Researcher: The target is the bacterial HTH-type transcriptional regulator SarZ: MANELLKLENQLCFSLYASTRQMTKIYRPLLKELNITYPQYLTLLVLWEVQTISVKSLGERLFLDSGTLTPMLKRMEENGLITRVRSTSDERVVEISLTKKGIQAEDKAESIPVNFIKHLNLEEEEFLQLKKILAKMMDNFDK

The starting antibody Fv, with each chain numbered sequentially, is: VH: EVQLQQSGAELVKPGASVKLSCTASGFSITDYKMHWVKQRPEQGLEWIGRINARADTTKYDPKFQGKATITADTSSNSAYLQLSSLTSEDTAVYYCSRNDYGATMAYWGQGTLVTVSA VL: DIQMTQSPSSLSASLGGKVTITCKASQDIYFYRAWYQHKPGKGPRLLIHYFNQLAPGIPSRFSGSGSGRDYSFSISNLEPEDIATYYCLQYVNGYTFGGGTKLEIK

Predicted structure:
């Protein structure tokens, strides 16, 4: 009886973990033209919406702390995609802005979401239900 | 509040050109893509193209390549649509629009009527 | 080039009733689709966007659904202000509107 509760195939947490790793592998060839990683792609998605954001606010959007973000953002800056500037009003605040190269990368990225959805091969209803369930889980975790 | 104010109606002759304006308030056009859409009398909507003013890039529907030129002026916070070699088929109402956060064209101007008449 | 075939071209319905408008795409467009309301003298109004989500301020009597390349848009509990022309849109590759559906209420 205890063996069923502890079987790997019965663990939802593992299903989520494994799915996320496989999803990242699907993204790798799609992101190759931009020469970016999946977390860098998520950062660009935010910046294409807002153009400029603090590191703290970016972390809130991505559910990551600044210690996790800083090495990644440094590499993105070195690759010419963003700039990092300390706020004039608060030296502890670092603001992230897109460069021209980072702005123009959006046009190259437009096909990425479509190609990803093709790989999932989910029915529309399944996709929508999955998004609803994941949103409910995230809301419950904030409690 | 987000608003898009379009220039007034135009009456033009065949073969001429016209330039329509769309002035944004409540946001900077460098932060969003600006679109242009055509509606002929008693007909549906047609997408013309869009501009990313920050990147200085444009995209057009193939039907409007060579007909339409979309530009922006960040100092006046305005987008423009220029139509060349006008014919009667260019008689239409022209809308500008801004994409919304994560959505397609969500904010729209009031439209500009262009009438091409000899 | 993606074609959006919208039907019907016109509808007449009673107050409080329900109508359904359909669009068929010539290619897979997935969730990159929207529905618009257009009244004379005004700009189009976004009703439903990405993943069949209602735009801000749009009442829940408007809804969208899809299966394969067939997409549906419905208005329930029809009100006088629903008199308008309705358009579907795809935006997976370029932007293509359907031909429109003119709704009248009897």
């Amino acid at each position: 009886m205890a063996n069923e509760l502890l079987k790997l195939e019965n663990q939802l947490c593992f299903s989520l973990y494994a799915s996320t790793r496989q999803m990242t592998k699907i993204y790798r060839p799609l992101l190759k033209e931009l020469n970016i990683t999946y977390p860098q792609y998520l950062t660009l998605l935010v910046l294409w919406e807002v153009q400029t954001i603090s590191v703290k606010s970016l972390g809130e959007r991505l559910f990551l702390d600044s210690g996790t973000l800083t090495p990644m953002l440094k590499r993105m800056e070195e690759n010419g995609l963003i700039t990092r500037v300390r706020s004039t009003s608060d030296e502890r605040v670092v603001e992230i802005s897109l460069t021209k190269k980072g702005i123009q990368a959006e046009d190259k990225a437009e096909s990425i979401p479509v190609n990803f959805i093709k790989h999932l091969n989910l029915e529309e209803e399944e996709f929508l239900q999955l998004k609803k369930i994941l949103a409910k889980m995230m809301d419950n975790f904030d409690k | 509040e987000v608003q898009l104010q379009q220039s007034g109606a135009e009456l033009v002759k065949p073969g001429a050109s016209v330039k329509l304006s769309c002035t944004a308030s409540g946001f900077s056009i460098t932060d969003y893509k600006m679109h242009w859409v055509k509606q002929r009398p008693e007909q549906g909507l047609e997408w013309i193209g869009r501009i990313n003013a920050r990147a200085d890039t444009t995209k057009y529907d193939p039907k409007f390549q060579g007909k339409a030129t979309i530009t922006a002026d960040t100092s006046s916070n305005s987008a423009y649509l220029q139509l060349s070699s006008l014919t009667s088929e260019d008689t239409a109402v022209y809308y500008c629009s801004r994409n919304d956060y994560g959505a397609t064209m969500a904010y729209w101007g009031q439209g500009t009527l262009v009438t091409v008449s000899a | 080039d993606i074609q959006m075939t919208q039907s019907p071209s016109s509808l007449s319905a009673s107050l409080g009733g329900k109508v359904t408008i359909t669009c068929k795409a010539s290619q897979d467009i997935y969730f990159y689709r929207a529905w618009y309301q257009h009244k004379p003298g005004k700009g189009p109004r976004l009703l439903i966007h990405y993943f069949n989500q209602l735009a801000p301020g749009i009442p829940s009597r408007f809804s969208g659904s899809g299966s394969g390349r067939d997409y549906s848009f419905s208005i329930s509990n029809l009100e006088p202000e629903d008199i308008a022309t309705y358009y579907c849109l795809q935006y997976v590759n370029g932007y293509t509107f359907g031909g429109g559906t003119k709704l009248e209420i009897k």

Modeller: All structures and outcomes here are computed, and none has been tested experimentally.

Researcher: The first trial is VL F51W. What does it do?

Modeller: It ranks about level with the starting design, which remains the template. VL Phe51, in CDR-L2, lies against SarZ Phe127, Leu128 and Lys131. The larger tryptophan keeps Leu128 and trades the others for Glu124, while neighbouring VL Asn52 loses its hydrogen bond to Glu124. The extra bulk seems to rearrange contacts without a net benefit.

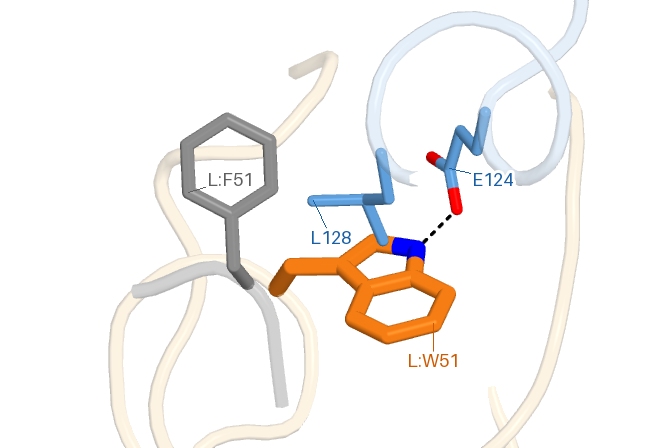
VL F51W near SarZ Glu124 and Leu128, with the old binder overlaid on the new pose, the old side chain gray, the new one orange and target residues blue. In every panel, a dashed line is a polar contact in that particular model; the text goes by what most predictions agree on, which may be fewer bonds.

Researcher: What about VH T57A, in CDR-H2?

Modeller: Predicted affinity is essentially unchanged, so the template stays. VH Thr57 hydrogen-bonds to SarZ Asp107, whereas alanine has no hydroxyl and makes no lasting contact. Elsewhere, VL Phe51 gains contact with SarZ Glu124. The hydrogen bond appears dispensable, perhaps because VH Arg50 also engages Asp107.

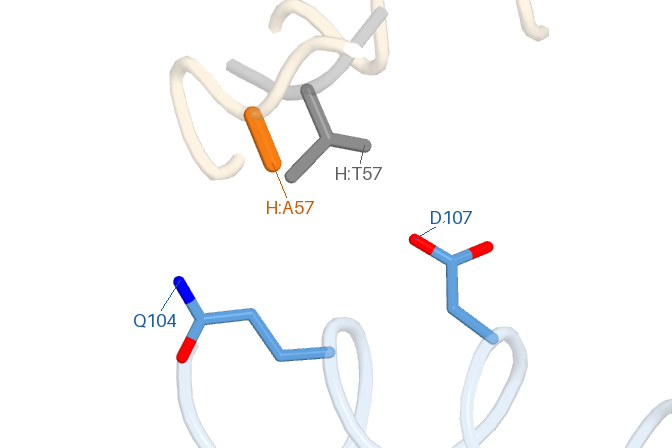
VH T57A with SarZ Gln104 and Asp107.

Researcher: How does VH D56F + VL R33Y fare?

Modeller: It ranks lower, and both swaps are dropped. In the template, VH Asp56 only grazes SarZ Lys100, while VL Arg33, in CDR-L1, forms a salt bridge with SarZ Glu124. The variant has no reliable pose from which to read new contacts. Tyrosine cannot replace arginine's charge, which is a plausible cost, but the phenylalanine could also contribute.

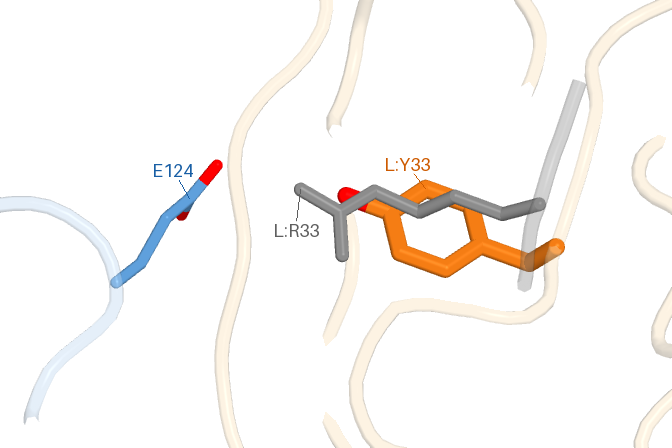
VL R33Y with SarZ Glu124.

Researcher: And VL Y30F, also in CDR-L1?

Modeller: The modelled interaction is about as strong as before, and the template keeps its tyrosine. Either ring rests on SarZ Val114, Ile117 and Lys118. Since phenylalanine lacks only the hydroxyl, the ring probably does the useful work against this largely nonpolar stretch of helix.

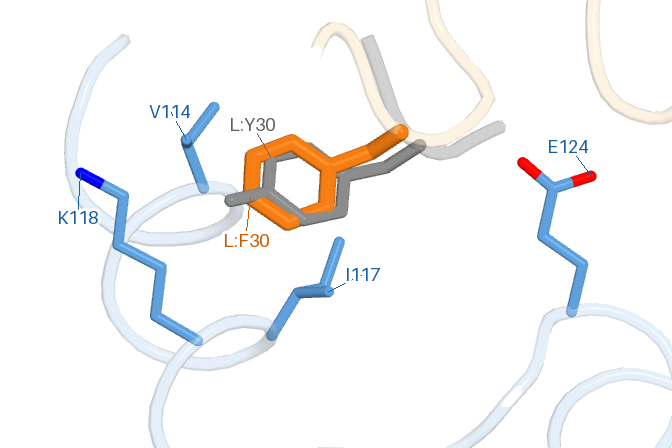
VL Y30F with SarZ Val114, Ile117, Lys118 and Glu124.

Researcher: What happens with VH R54F?

Modeller: Predicted affinity decreases, so arginine stays. VH Arg54, in CDR-H2, hydrogen-bonds to SarZ Gln51 and packs against both that loop residue and Ile103. Phenylalanine retains only the Ile103 contact. This site seems to suit a long, flexible side chain with a hydrogen-bond donor at its tip.

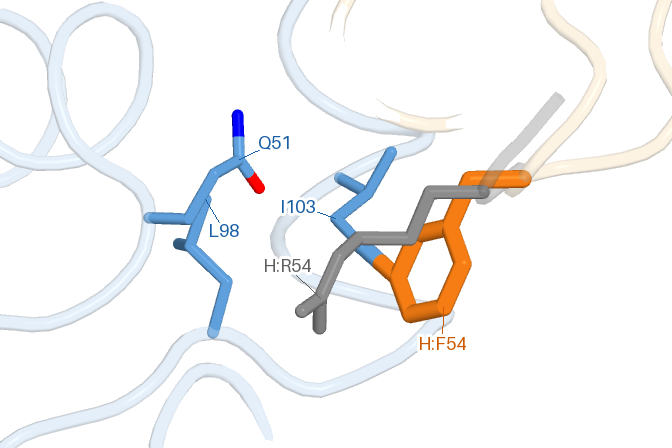
VH R54F with SarZ Gln51, Leu98 and Ile103.

Researcher: Next is VH R50G + VL Y30G.

Modeller: That is expected to be a much weaker binder, and the template stands. VH Arg50, in CDR-H2, forms salt bridges with SarZ Asp107 and Glu110, and VL Tyr30 covers SarZ Val114, Ile117 and Lys118. Glycine removes both side chains and may loosen their loops. The variant cannot be placed with confidence, and this trial alone cannot divide the loss between the swaps.

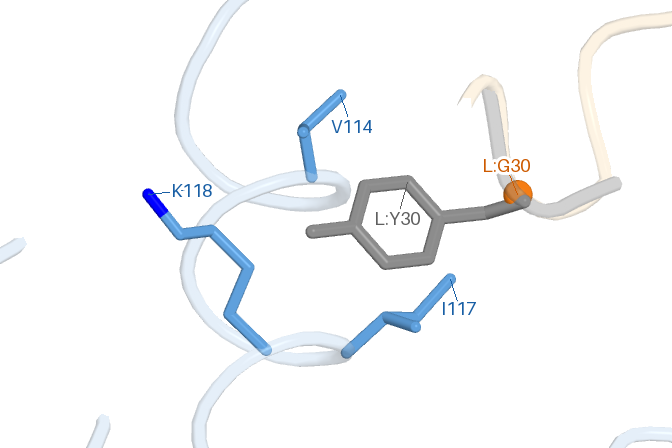
VL Y30G with SarZ Val114, Ile117 and Lys118, the variant overlaid on the earlier design's pose.

Researcher: What does VL F31D do?

Modeller: It ranks far worse and is discarded. VL Phe31, in CDR-L1, sits against SarZ Ile117, Glu124 and Phe127, and with aspartate no dependable pose emerges. The likely problem is that a large nonpolar surface disappears while a negative charge arrives beside hydrophobic residues and a glutamate. As a single swap, it shows that this position is sensitive.

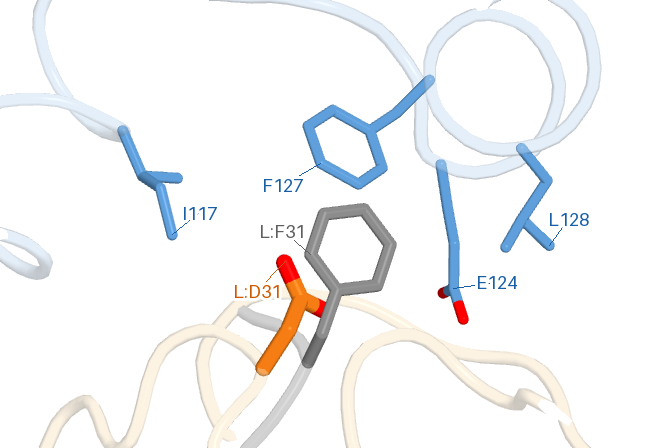
VL F31D with SarZ Ile117, Glu124, Phe127 and Leu128.

Researcher: How about VH D56Y + VL Y32E?

Modeller: The modelled interaction gets much weaker, so neither swap is kept. VL Tyr32, in CDR-L1, packs against SarZ Val114 and Ile117, while VH Asp56 is only marginally in contact with SarZ Lys100. The new pose is too uncertain to interpret. I suspect the glutamate, which brings charge to a hydrophobic patch, but both trials with an aromatic at VH 56 have also ranked lower.

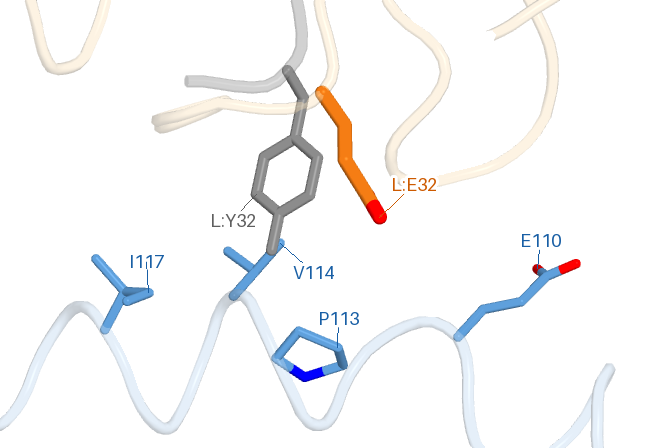
VL Y32E with SarZ Glu110, Pro113, Val114 and Ile117.

Researcher: What is the result for VL N52R, in CDR-L2?

Modeller: Predicted affinity increases, and this becomes the template. VL Asn52 offers a hydrogen bond to SarZ Glu124. Arginine forms salt bridges with Glu124 and Glu125 and also lies against Leu128, while VL Phe51 gains contact with Glu124. A long, positive side chain appears well matched to this helix, where acidic residues sit beside a leucine.

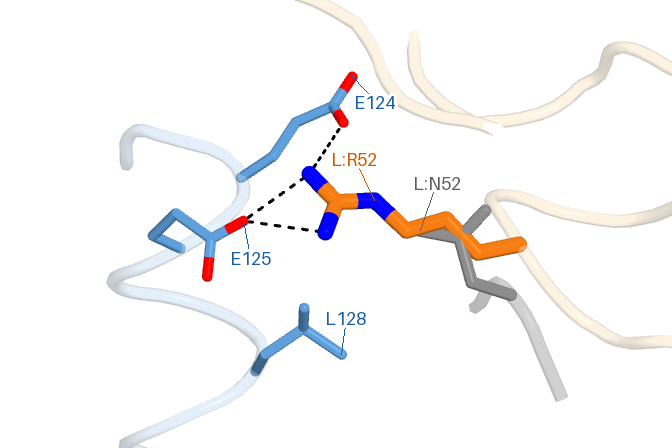
VL N52R with SarZ Glu124, Glu125 and Leu128.

Researcher: On that template, what about VL F31W + VL F51L?

Modeller: It ranks higher, and both swaps enter the template. VL Phe31 now contacts SarZ Ile117 and Phe127, and tryptophan keeps these and reaches Glu124 too. VL Leu51 meets SarZ Glu124, Phe127 and Leu128, just as the phenylalanine does, and VL Arg52 adds packing against Glu124. Enlarging one hydrophobic side chain while shrinking the other may improve their fit around Phe127, though neither can be credited separately.

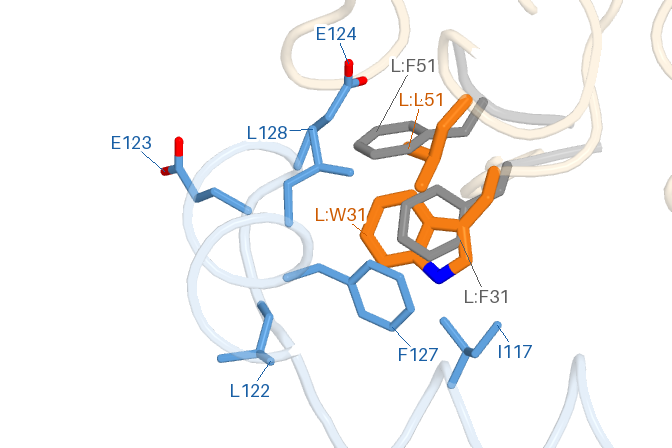
VL F31W + VL F51L with SarZ Ile117, Glu124, Phe127 and Leu128.

Researcher: And VH D56P?

Modeller: The ranking hardly moves, so aspartate remains. VH Asp56 just brushes SarZ Lys100, and proline has no consistent contact. This CDR-H2 position apparently contributes little in the current template and tolerates a more constrained backbone.

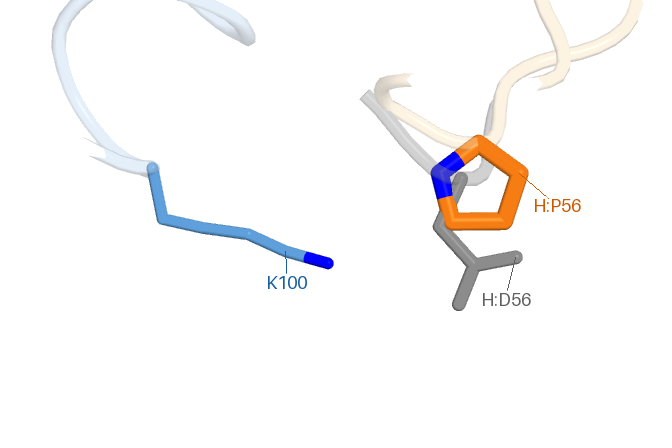
VH D56P with SarZ Lys100.

Researcher: What comes of VH A53L + VL W31F?

Modeller: This is expected to be a stronger binder, and it takes over as the template. Neither alanine nor leucine at VH 53, in CDR-H2, makes steady contact with the target. The restored VL Phe31 touches SarZ Ile117, Glu124 and Phe127, as tryptophan does.

The differences lie elsewhere. VH Asp56 gains a salt bridge with SarZ Lys100, and VH Tyr101, in CDR-H3, gains contact with SarZ Trp48, while VH Arg50 loses its bridge to SarZ Glu110. Leucine might shift CDR-H2 indirectly, but contacts at the swapped positions do not explain the gain.

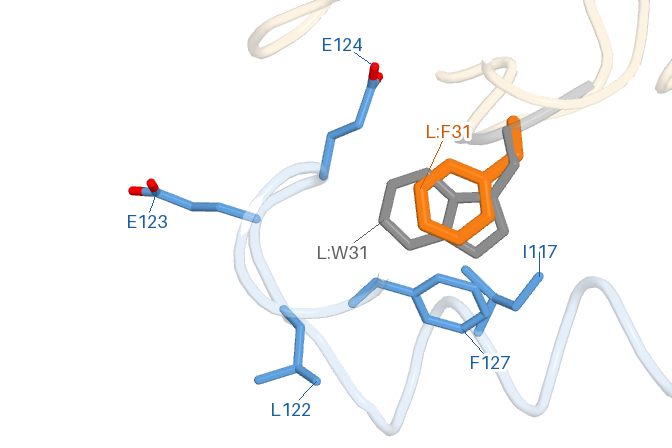
VL W31F with SarZ Ile117, Glu124 and Phe127.

Researcher: How does VH R54Y + VL Y30S compare?

Modeller: Predicted affinity decreases sharply, and the template is retained. Tyrosine at VH 54 packs against SarZ Gln51 and Ile103 but lacks arginine's hydrogen bond to Gln51. Serine at VL 30 gives up the ring's coverage of SarZ Val114, Ile117 and Lys118, keeping only a faint contact with Ile117. Both could matter, since the first echoes VH R54F and the second removes the ring that VL Y30F preserves.

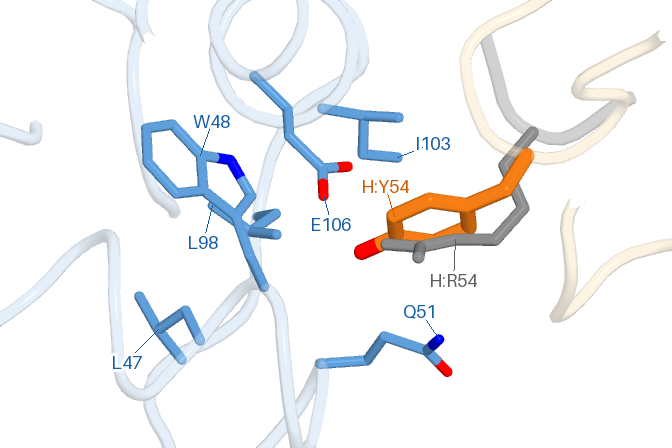
VH R54Y with SarZ Trp48, Gln51, Ile103 and Glu106.

Researcher: What about VH S28T, in CDR-H1?

Modeller: It ranks much the same and is not adopted. Neither serine nor threonine holds a contact with SarZ, so the added methyl group presumably has nothing to engage.

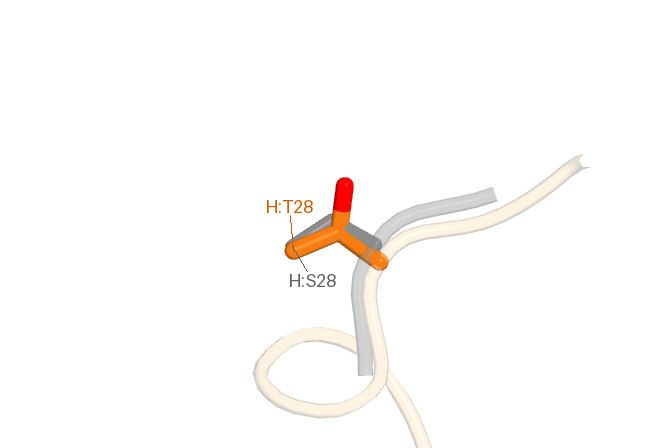
VH S28T, with no target residue near enough to be drawn.

Researcher: What does VL F31Y + VL R52N give?

Modeller: A much weaker modelled interaction, so the template holds. VL Tyr31 keeps phenylalanine's contacts and adds a hydrogen bond to the backbone of SarZ Leu122. VL Asn52, however, scarcely reaches SarZ Glu124, losing arginine's salt bridges to Glu124 and Glu125 and its contact with Leu128.

Elsewhere, VH Asn52 gains a hydrogen bond to SarZ Asp107, VH Tyr101 leaves SarZ Trp48, and the backbone of framework residue VL Gly66 loses a hydrogen bond to Glu124. Removing the arginine is the likelier cause, given its earlier benefit alone, though the tyrosine may carry its own cost.

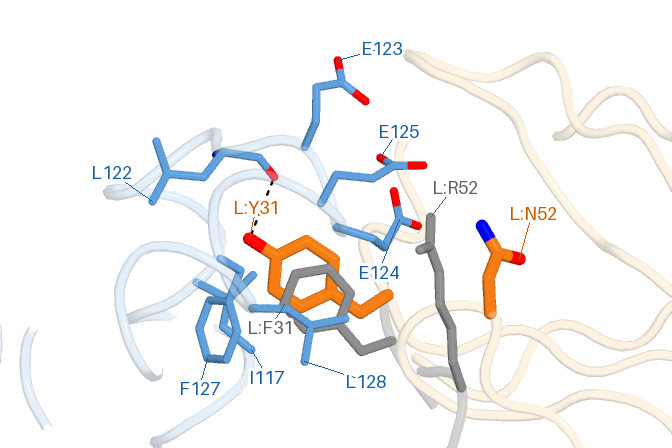
VL F31Y + VL R52N with SarZ Ile117, Leu122, Glu124, Glu125, Phe127 and Leu128.

Researcher: And VH R50S?

Modeller: Predicted affinity stays about level, and the template keeps arginine. Serine loses the salt bridge to SarZ Asp107 and makes no steady contact. VH Ala55 gains contact with Asp107 but loses its backbone hydrogen bond to SarZ Gln104. VH Arg54 stops packing against SarZ Gln51, and VH Asp56 loses its bridge to SarZ Lys100.

The contacts do not explain why these losses cost so little. The result hints that VL Y30G drives the earlier double-glycine loss, although both the template and the replacement differ.

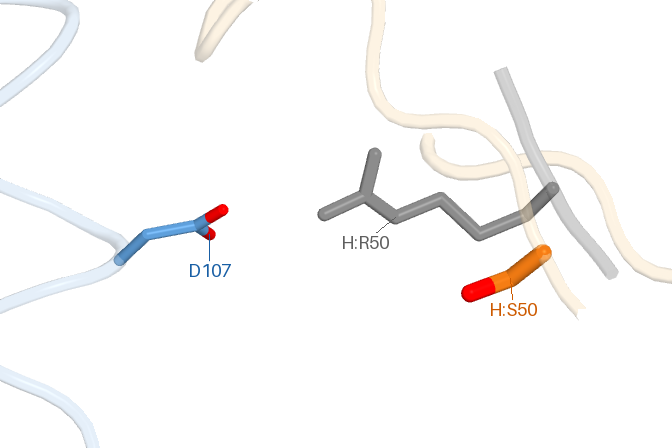
VH R50S with SarZ Asp107.

Researcher: Which design is best overall?

Modeller: The template carrying VH A53L + VL F51L + VL N52R. It ranks far higher than the start, with a moderately confident predicted interface: VH: EVQLQQSGAELVKPGASVKLSCTASGFSITDYKMHWVKQRPEQGLEWIGRINLRADTTKYDPKFQGKATITADTSSNSAYLQLSSLTSEDTAVYYCSRNDYGATMAYWGQGTLVTVSA VL: DIQMTQSPSSLSASLGGKVTITCKASQDIYFYRAWYQHKPGKGPRLLIHYLRQLAPGIPSRFSGSGSGRDYSFSISNLEPEDIATYYCLQYVNGYTFGGGTKLEIK

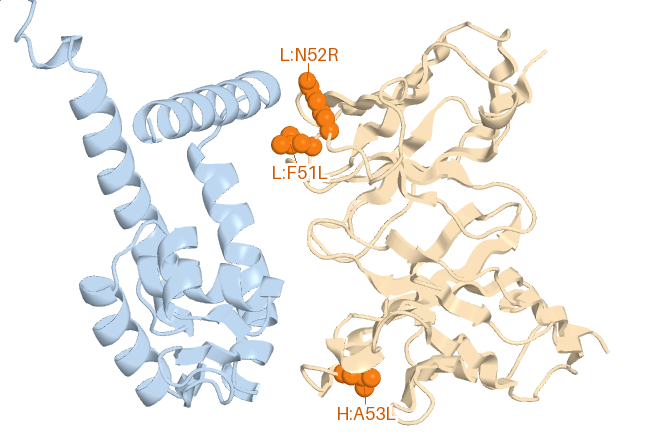
The final complex, with SarZ pale blue, the binder pale orange and side chains that differ from the start as orange spheres.

Researcher: What does SarZ want from a binder?

Modeller: The predictions favor aromatic rings at VL 30, 31 and 32, covering SarZ Val114, Ile117 and Phe127, with phenylalanine best supported at VL 31. Beside them, they favor a hydrophobic residue such as leucine at VL 51 and positive charge facing SarZ Glu124 and Glu125. Arginine at VL 52 is the only swap that improves the ranking alone, and VL Arg33 also pairs with Glu124.

On VH, they favor Arg54 for its hydrogen bond to SarZ Gln51. VH Lys33 and Lys59 pair with SarZ Glu110, and VH Tyr101 packs against SarZ Trp48 and Glu49, but those positions are untested. VH Leu53 has support only as part of a pair, while VH 28, 50, 56 and 57 each tolerate a swap.

The predictions argue against acidic or very small residues in the VL aromatic run, aromatics at VH 54, and giving up positive charge near SarZ Glu124, though several of those warnings rest on paired swaps.